# Nanobody swaps against a bacterial thioredoxin-like fold domain-containing protein

Target sequence: MSKVKVEFINTCSCCEEYGRIIRSVASGHGDKVEVKIYIAGKDFDYLKKYGPVTRGTMIINGEKRLDTLSREIIEKAVTDALARSGD

Starting nanobody, numbered sequentially along the chain: QVQLQESGGGLVQAGGSLRLSCAASGRTSNIIMMGWFRQAPGKEREFVAAILWSTGRTNYADSVKGRFTISRDNAKNTVYLQMNSLKPEDTAVYYCAAQARVSYYGEAVYWGQGTQVTVSS

The two are predicted to dock like this:
């Protein structure tokens, strides 16, 4: 019933690929995963919740933070969060 | 590298006003955002206000909205925090922060040393 919320803070052009990967992985789960992407230097609403960041940072359900990313890491984080939300 | 120097703190009566300044020096051309955070004794550092360097758009913590105003002087690489209608709960060390694009790999966050603001009742 509840959606997994995935937020990504994009800090540089080198991490834009992770934003695309996150959206791709999320689309594989339909409406179970919700994605919001912030662009540092354009958006600052994340500062209230997360403070400033120095790297591309993925945040799951407002709690779990990941700043070392790969497709495999992103897929596992989303799948793990979906498993917990089914509880 | 970016160095940040805060000034303007002090002791003020409740209902009073203060204006904080933060001057950035060093490699300032890559600054994308500057802002203010504060930390009261025994509490975590909390967001106060920020301003985007490219657009001048601002954002404020709910607890200060309507009382505090952030502004900037791009020529001096300086941000200001005008604090009006001060309350004792505004007592804290106020830290200037700058976020700058420093490399292909990401951004850096720089912090000032802080300036004490004390609001007496």
């Amino acid at each position: 019933m509840s959606k997994v919320k995935v937020e990504f803070i994009n800090t540089c052009s080198c991490c834009e690929e992770y934003g695309r990967i996150i959206r791709s992985v999320a689309s594989g789960h339909g409406d179970k995963v919700e994605v919001k992407i912030y662009i540092a230097g354009k958006d600052f609403d994340y500062l209230k919740k997360y403070g400033p960041v120095t790297r591309g940072t993925m945040i799951i359900n407002g709690e779990k933070r990941l700043d070392t990313l790969s497709r495999e890491i992103i897929e596992k984080a989303v799948t793990d969060a979906l498993a917990r939300s089914g509880d | 590298q970016v160095q940040l120097q805060e000034s303007g703190g002090g002791l003020v009566q409740a209902g009073g006003s203060l204006r904080l300044s933060c001057a950035a020096s060093g490699r300032t051309s890559n600054i994308i955002m500057m802002g203010w955070f504060r930390q009261a004794p025994g509490k975590e550092r909390e967001f106060v206000a920020a301003i985007l360097w490219s657009t001048g758009r601002t954002n404020y913590a709910d607890s200060v909205k309507g009382r505090f105003t952030i502004s900037r002087d791009n020529a001096k690489n300086t941000v200001y925090l005008q604090m009006n209608s001060l309350k004792p709960e505004d007592t804290a060390v106020y830290y200037c922060a700058a976020q700058a694009r420093v490399s292909y790999y990401g951004e850096a966050v720089y912090w000032g040393q802080g300036t004490q603001v004390t609001v007496s009742s």

All structures and binding outcomes here are computed predictions, and none has been measured.

## CDR2 and CDR3

Does R57Q+Y104I improve the nanobody's affinity for the target? No, predicted affinity is steady, and the starting design remains the incumbent. In CDR2, Q57 rests against target F44 as arginine did, so that contact apparently needs no charge. In CDR3, I104 only grazes target C12 and C14, whereas tyrosine packed against C14.

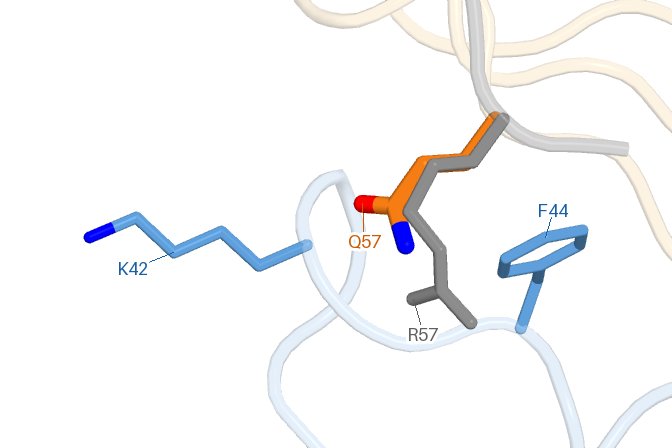
R57Q near target K42 and F44, with the old side chain gray, the new one orange and target residues blue, as in every close-up. Dashes in these pictures mark polar contacts in a single prediction; some don't hold up in repeat predictions, and the text doesn't count them.

Does A50P+Y104W raise binding? It doesn't; it lowers predicted binding. Binder A50 in CDR2 brushed target L47, and binder Y104 lay against target C14. Proline restricts the backbone and tryptophan adds bulk, but the variant has no reliable modelled position, so neither can be singled out.

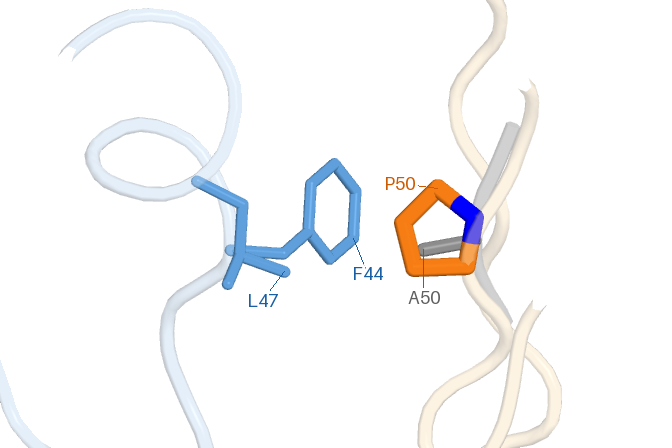
A50P beside target F44 and L47.

How does L52N+Y104S alter the interaction? The predicted interaction is diminished. Binder L52 in CDR2 covered target G41, K42 and F44, a patch that may suit a polar amide poorly, while serine removes the ring that met target C14. The variant's placement is uncertain, so these reasons are tentative.

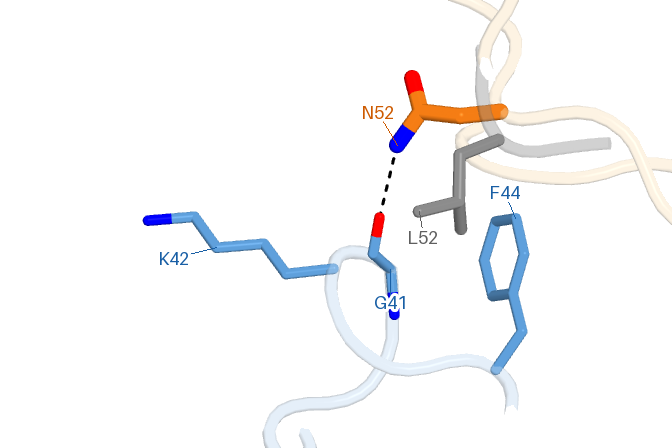
L52N beside target G41, K42 and F44.

Is it true that the Q99M variant and the incumbent bind about equally? True, according to the prediction. Binder Q99 in CDR3 hydrogen-bonds to the backbone of target V53. Methionine gives up that bond and packs against target P52, plausibly an even trade.

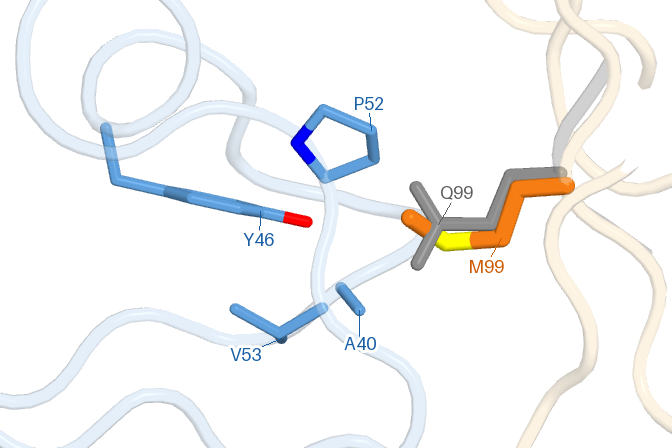
Q99M among target A40, Y46, P52 and V53.

Would R101S+Y105S make a stronger or a weaker candidate? Neither; it is predicted to be equivalent. Both CDR3 side chains were peripheral, R101 grazing target A40 and Y105 grazing target C12 and C14. The serines are just as loosely engaged, S101 near target T11 and C12 and S105 near target R55, although binder V109 gains contact with target V53.

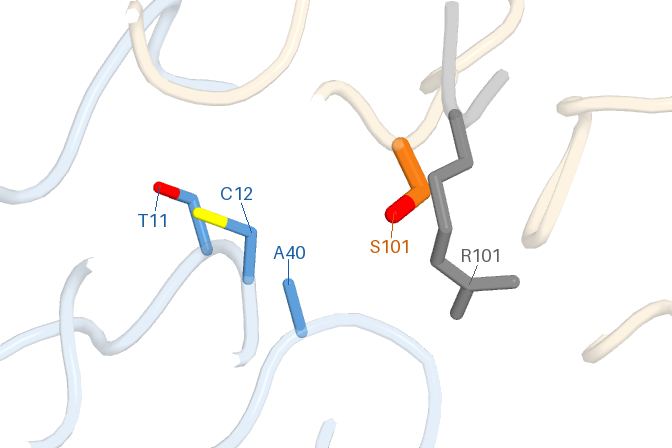
R101S near target T11, C12 and A40.

If R57W+Y105W were the only difference from the incumbent, would binding remain the same? No, it is expected to decrease. Binder R57 lay against target F44, and binder Y105 skimmed target C12 and C14. Two large, rigid rings may be hard to accommodate, but no dependable arrangement emerges to show this.

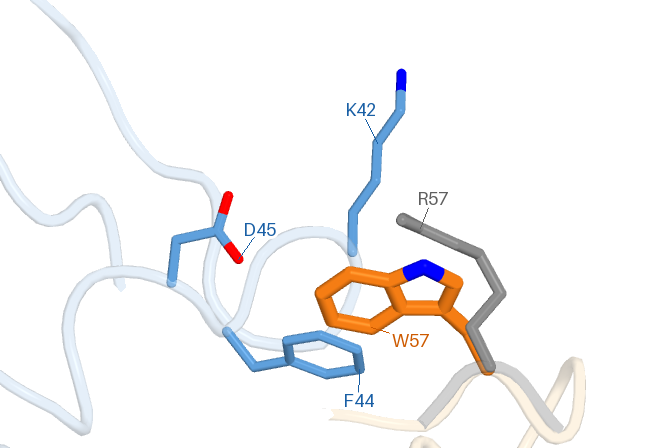
R57W, with the variant laid onto the earlier design's pose, near target K42, F44 and D45.

Can N59T+Y104F improve affinity? No, predicted affinity holds steady, though the variant's position on the target is doubtful. Binder N59 in CDR2 packed against target F44 and hydrogen-bonded to D45 and K48. Threonine has a shorter reach, and phenylalanine keeps the ring that met target C14, but which contacts survive is unknown.

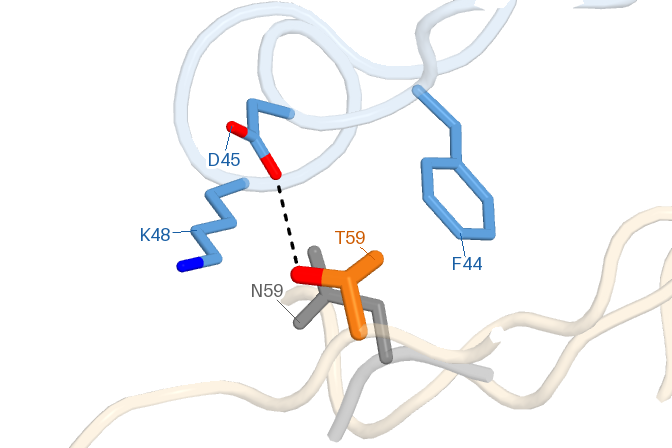
N59T beside target F44, D45 and K48.

Does G106R raise binding? It doesn't; predicted binding is flat. This CDR3 glycine lightly touched target C12 and T54, and arginine merely brushes T54, finding no partner for its charge. Binder I32 loses contact with target G41, and binder V109 with target T54, at no evident net cost.

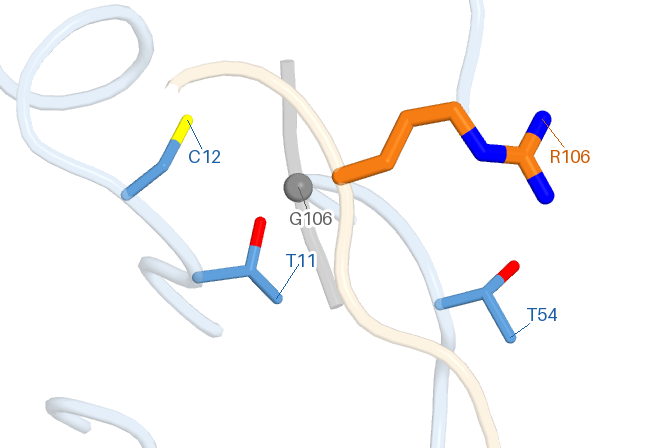
G106R near target T11, C12 and T54.

What does Y104S alone do to the interaction? It leaves the predicted interaction unaltered. Serine replaces the ring's packing on target C14 with glancing contacts along C12, S13 and C14. The ring therefore seems dispensable, which points to L52N, alone or in combination, as the liability in L52N+Y104S.

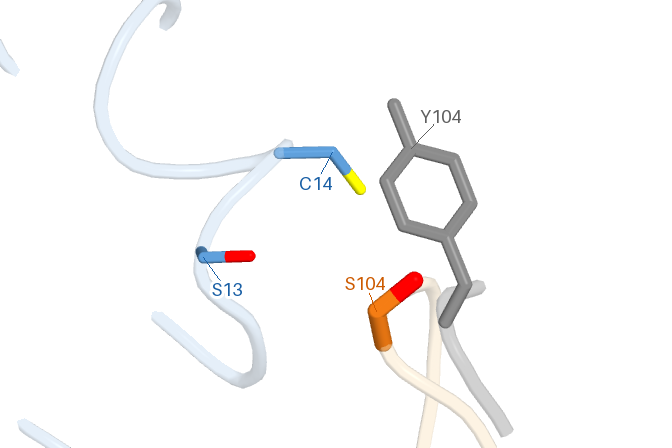
Y104S beside target S13 and C14.

True or false: does the L52F+R101M variant bind about as well as the incumbent? False; it is predicted to bind worse. Phenylalanine might crowd the space binder L52 occupied against target G41, K42 and F44, while methionine removes a charge that sat loosely near target A40. With no trustworthy pose, the cause stays open.

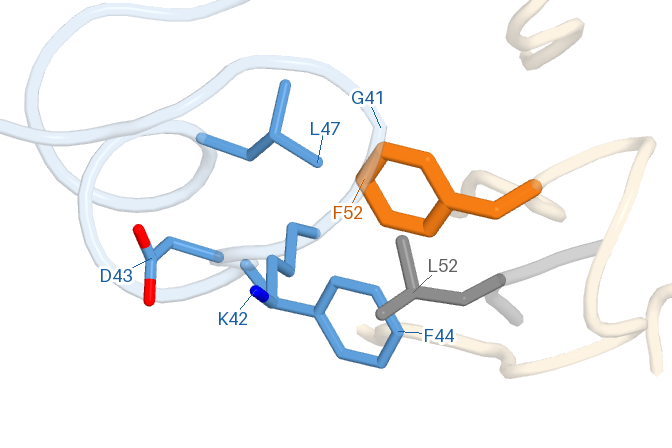
L52F among target G41, K42, D43, F44 and L47.

## The target's T11–C15 loop, T54 and F44

Is N59G+E107L a stronger or a weaker candidate? Much stronger, the prediction suggests, and it becomes the incumbent. In CDR3, binder E107 packed against target T11 and shared a backbone hydrogen bond with target T54. Leucine keeps both contacts and also packs against T54. Binder Q99 gains packing on target P52, while binder V109 leaves target T54.

A nonpolar side chain may sit between the two threonines more easily than a carboxylate, which is costly to strip of water. Meanwhile, binder G59 gives up the hydrogen bonds to target D45 and K48 and only skims F44, so those bonds appear unnecessary. The gain belongs to the pair, since neither swap is tested alone.

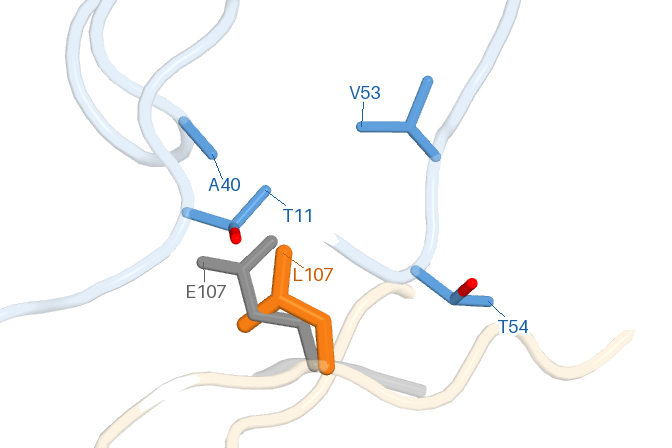
E107L among target T11, A40, V53 and T54.

With Y104R as the only difference from this incumbent, would binding remain the same? No, it is predicted to increase, and the swap is carried forward. Arginine keeps the packing on target C14, and its backbone now hydrogen-bonds to both the backbone and side chain of target S13. Binder R101 also settles against target S13, and binder Y105 against target C15.

CDR3 seems to seat more closely along the cysteine loop. The new bonds come from the binder's main chain, however, so they do not explain why arginine helps.

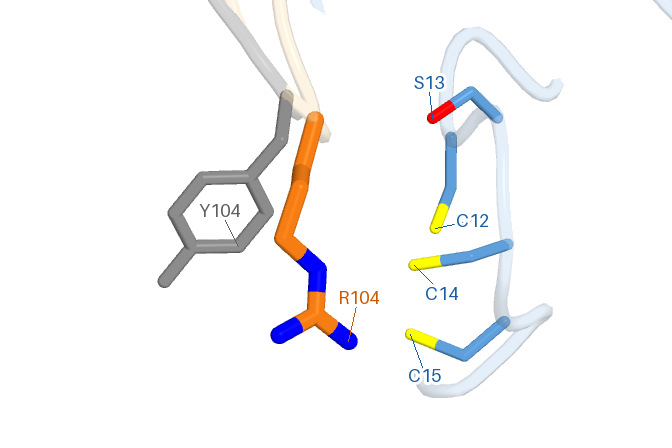
Y104R along target C12, S13, C14 and C15.

Does L52G+Y105S+G106V improve affinity? Yes, predicted affinity improves, and the new incumbent carries all three swaps. Binder G52 only grazes target G41 and F44, and M33 in CDR1 shifts from target L47 to pack against them. Binder R57 leaves target F44 for a salt bridge with D43, and framework F37 loses contact with target G51. Removing the leucine may make room for this rearrangement, room that asparagine and phenylalanine would not offer.

In CDR3, S105 keeps its backbone hydrogen bond to target T11 and its packing on C12, but loses C15. Binder V106 just brushes target T54 and R55. No single swap can be credited.

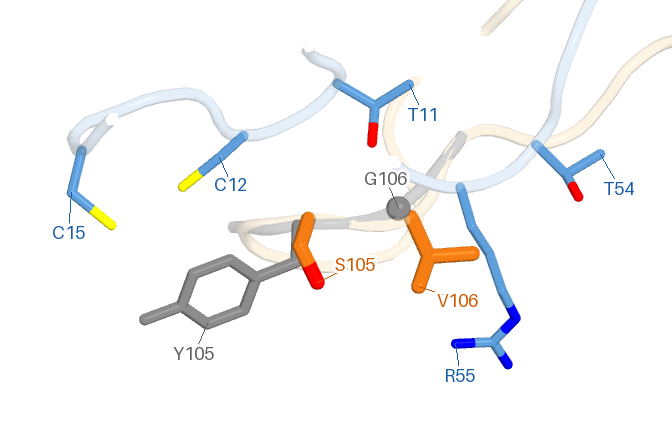
Y105S and G106V near target T11, C12, C15, T54 and R55.

## The surface around target A40

Does I32G+T58I raise binding? It doesn't; predicted binding falls sharply. Binder I32 in CDR1 packed against target A40, whereas glycine makes no lasting contact. Position 58 in CDR2 only skims target F44 with either side chain.

The R57 salt bridge to target D43 disappears, as does packing by binder M33 on target G41 and binder R101 on target S13. New contacts from binder R57 to target F44 and binder L107 to target T54 evidently fail to compensate. Uncovering A40 is a plausible cause, but T58I may contribute.

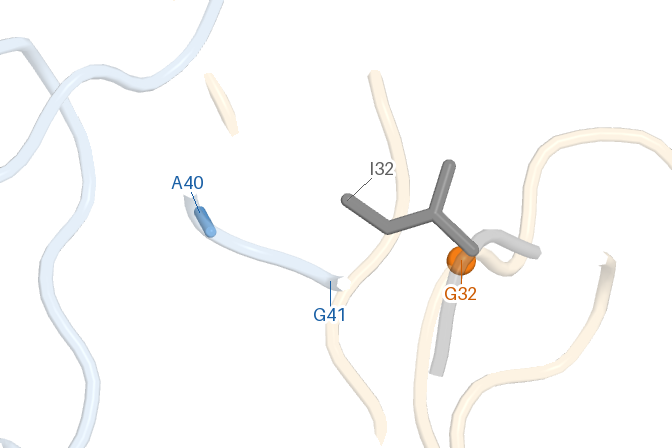
I32G beside target A40 and G41.

How does I32R+T58I+L107F change the interaction? The predicted interaction is greatly diminished. Binder R32 leaves target A40 and merely grazes G41, which binder M33 no longer packs against. Binder I58 again only skims target F44. Binder F107 retains the contact with target T11 and the backbone bond to T54, and reaches A40.

That ring may be a poor replacement for isoleucine against A40. Both designs that replace I32 also carry T58I, though, so the blame cannot be divided.

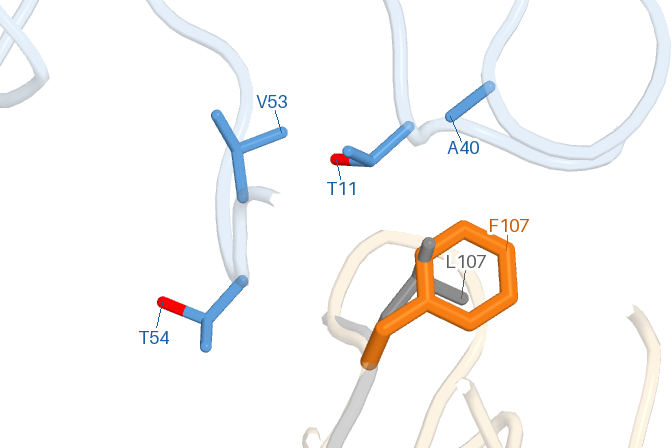
L107F among target T11, A40, V53 and T54.

Is it true that the L107R variant and the incumbent bind about equally? False; it is predicted to bind far worse. Arginine keeps the backbone bond with target T54, packs against T11, C12 and T54, and adds a hydrogen bond to the T11 backbone. Elsewhere, binder R57 trades its salt bridge with target D43 for packing on F44, and binder M33 regains target L47. Binder Q99 loses target P52, and binder R101 loses its bond to the target T11 backbone.

This lone swap shows that richer local contacts can accompany a poorer design. A long, charged side chain probably fits badly here and disturbs the wider interface.

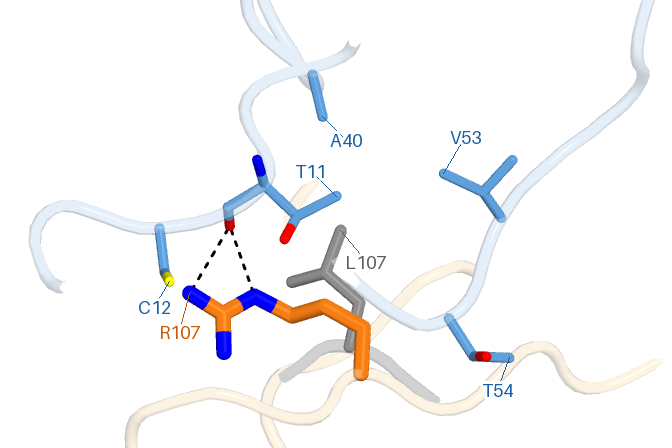
L107R among target T11, C12, A40, V53 and T54.

## What this target wants

The best design carries L52G+N59G+Y104R+Y105S+G106V+E107L. It is predicted to bind far better than the start, with a confidently modelled interface.

Its sequence: QVQLQESGGGLVQAGGSLRLSCAASGRTSNIIMMGWFRQAPGKEREFVAAIGWSTGRTGYADSVKGRFTISRDNAKNTVYLQMNSLKPEDTAVYYCAAQARVSRSVLAVYWGQGTQVTVSS

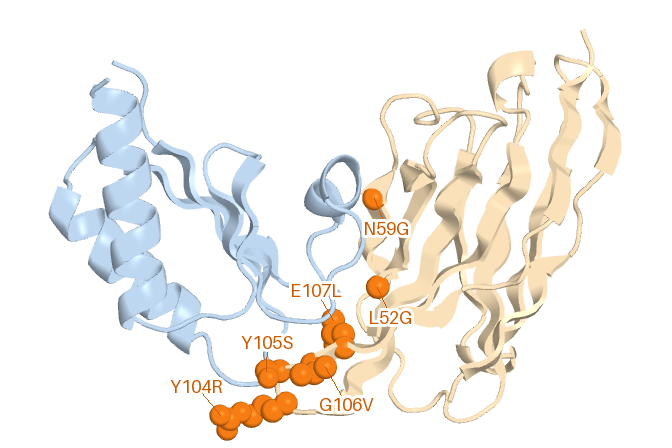
The final complex, with the target pale blue, the binder pale orange and side chains that differ from the start shown as orange spheres.

The predictions favor a CDR3 that lies along the target's T11–C14 loop. Binder position 107 does best with a medium-sized nonpolar leucine against target T11 and a backbone bond to T54. Arginine is favored at 104, where its main chain bonds to target S13, while binder R101 and S105 bond to target T11. Beside them, binder Q99 bonds to the target V53 backbone, and nonpolar F37, V109 and W111 surround target P52.

Across the interface, the models favor keeping binder I32 on target A40, M33 on target G41 and F44, and F47 on target L47 and K48. Salt bridges join binder R57 to target D43 and binder D62 to target K48. Glycines at binder 52 and 59 suit the region near target F44, although each arrives with other swaps.

The clearest predicted liability is arginine at binder 107. With less certainty, because they come only in combinations, the predictions also argue against replacing I32, isoleucine at 58, proline at 50, asparagine or phenylalanine at 52, phenylalanine at 107, and tryptophan at 57, 104 or 105.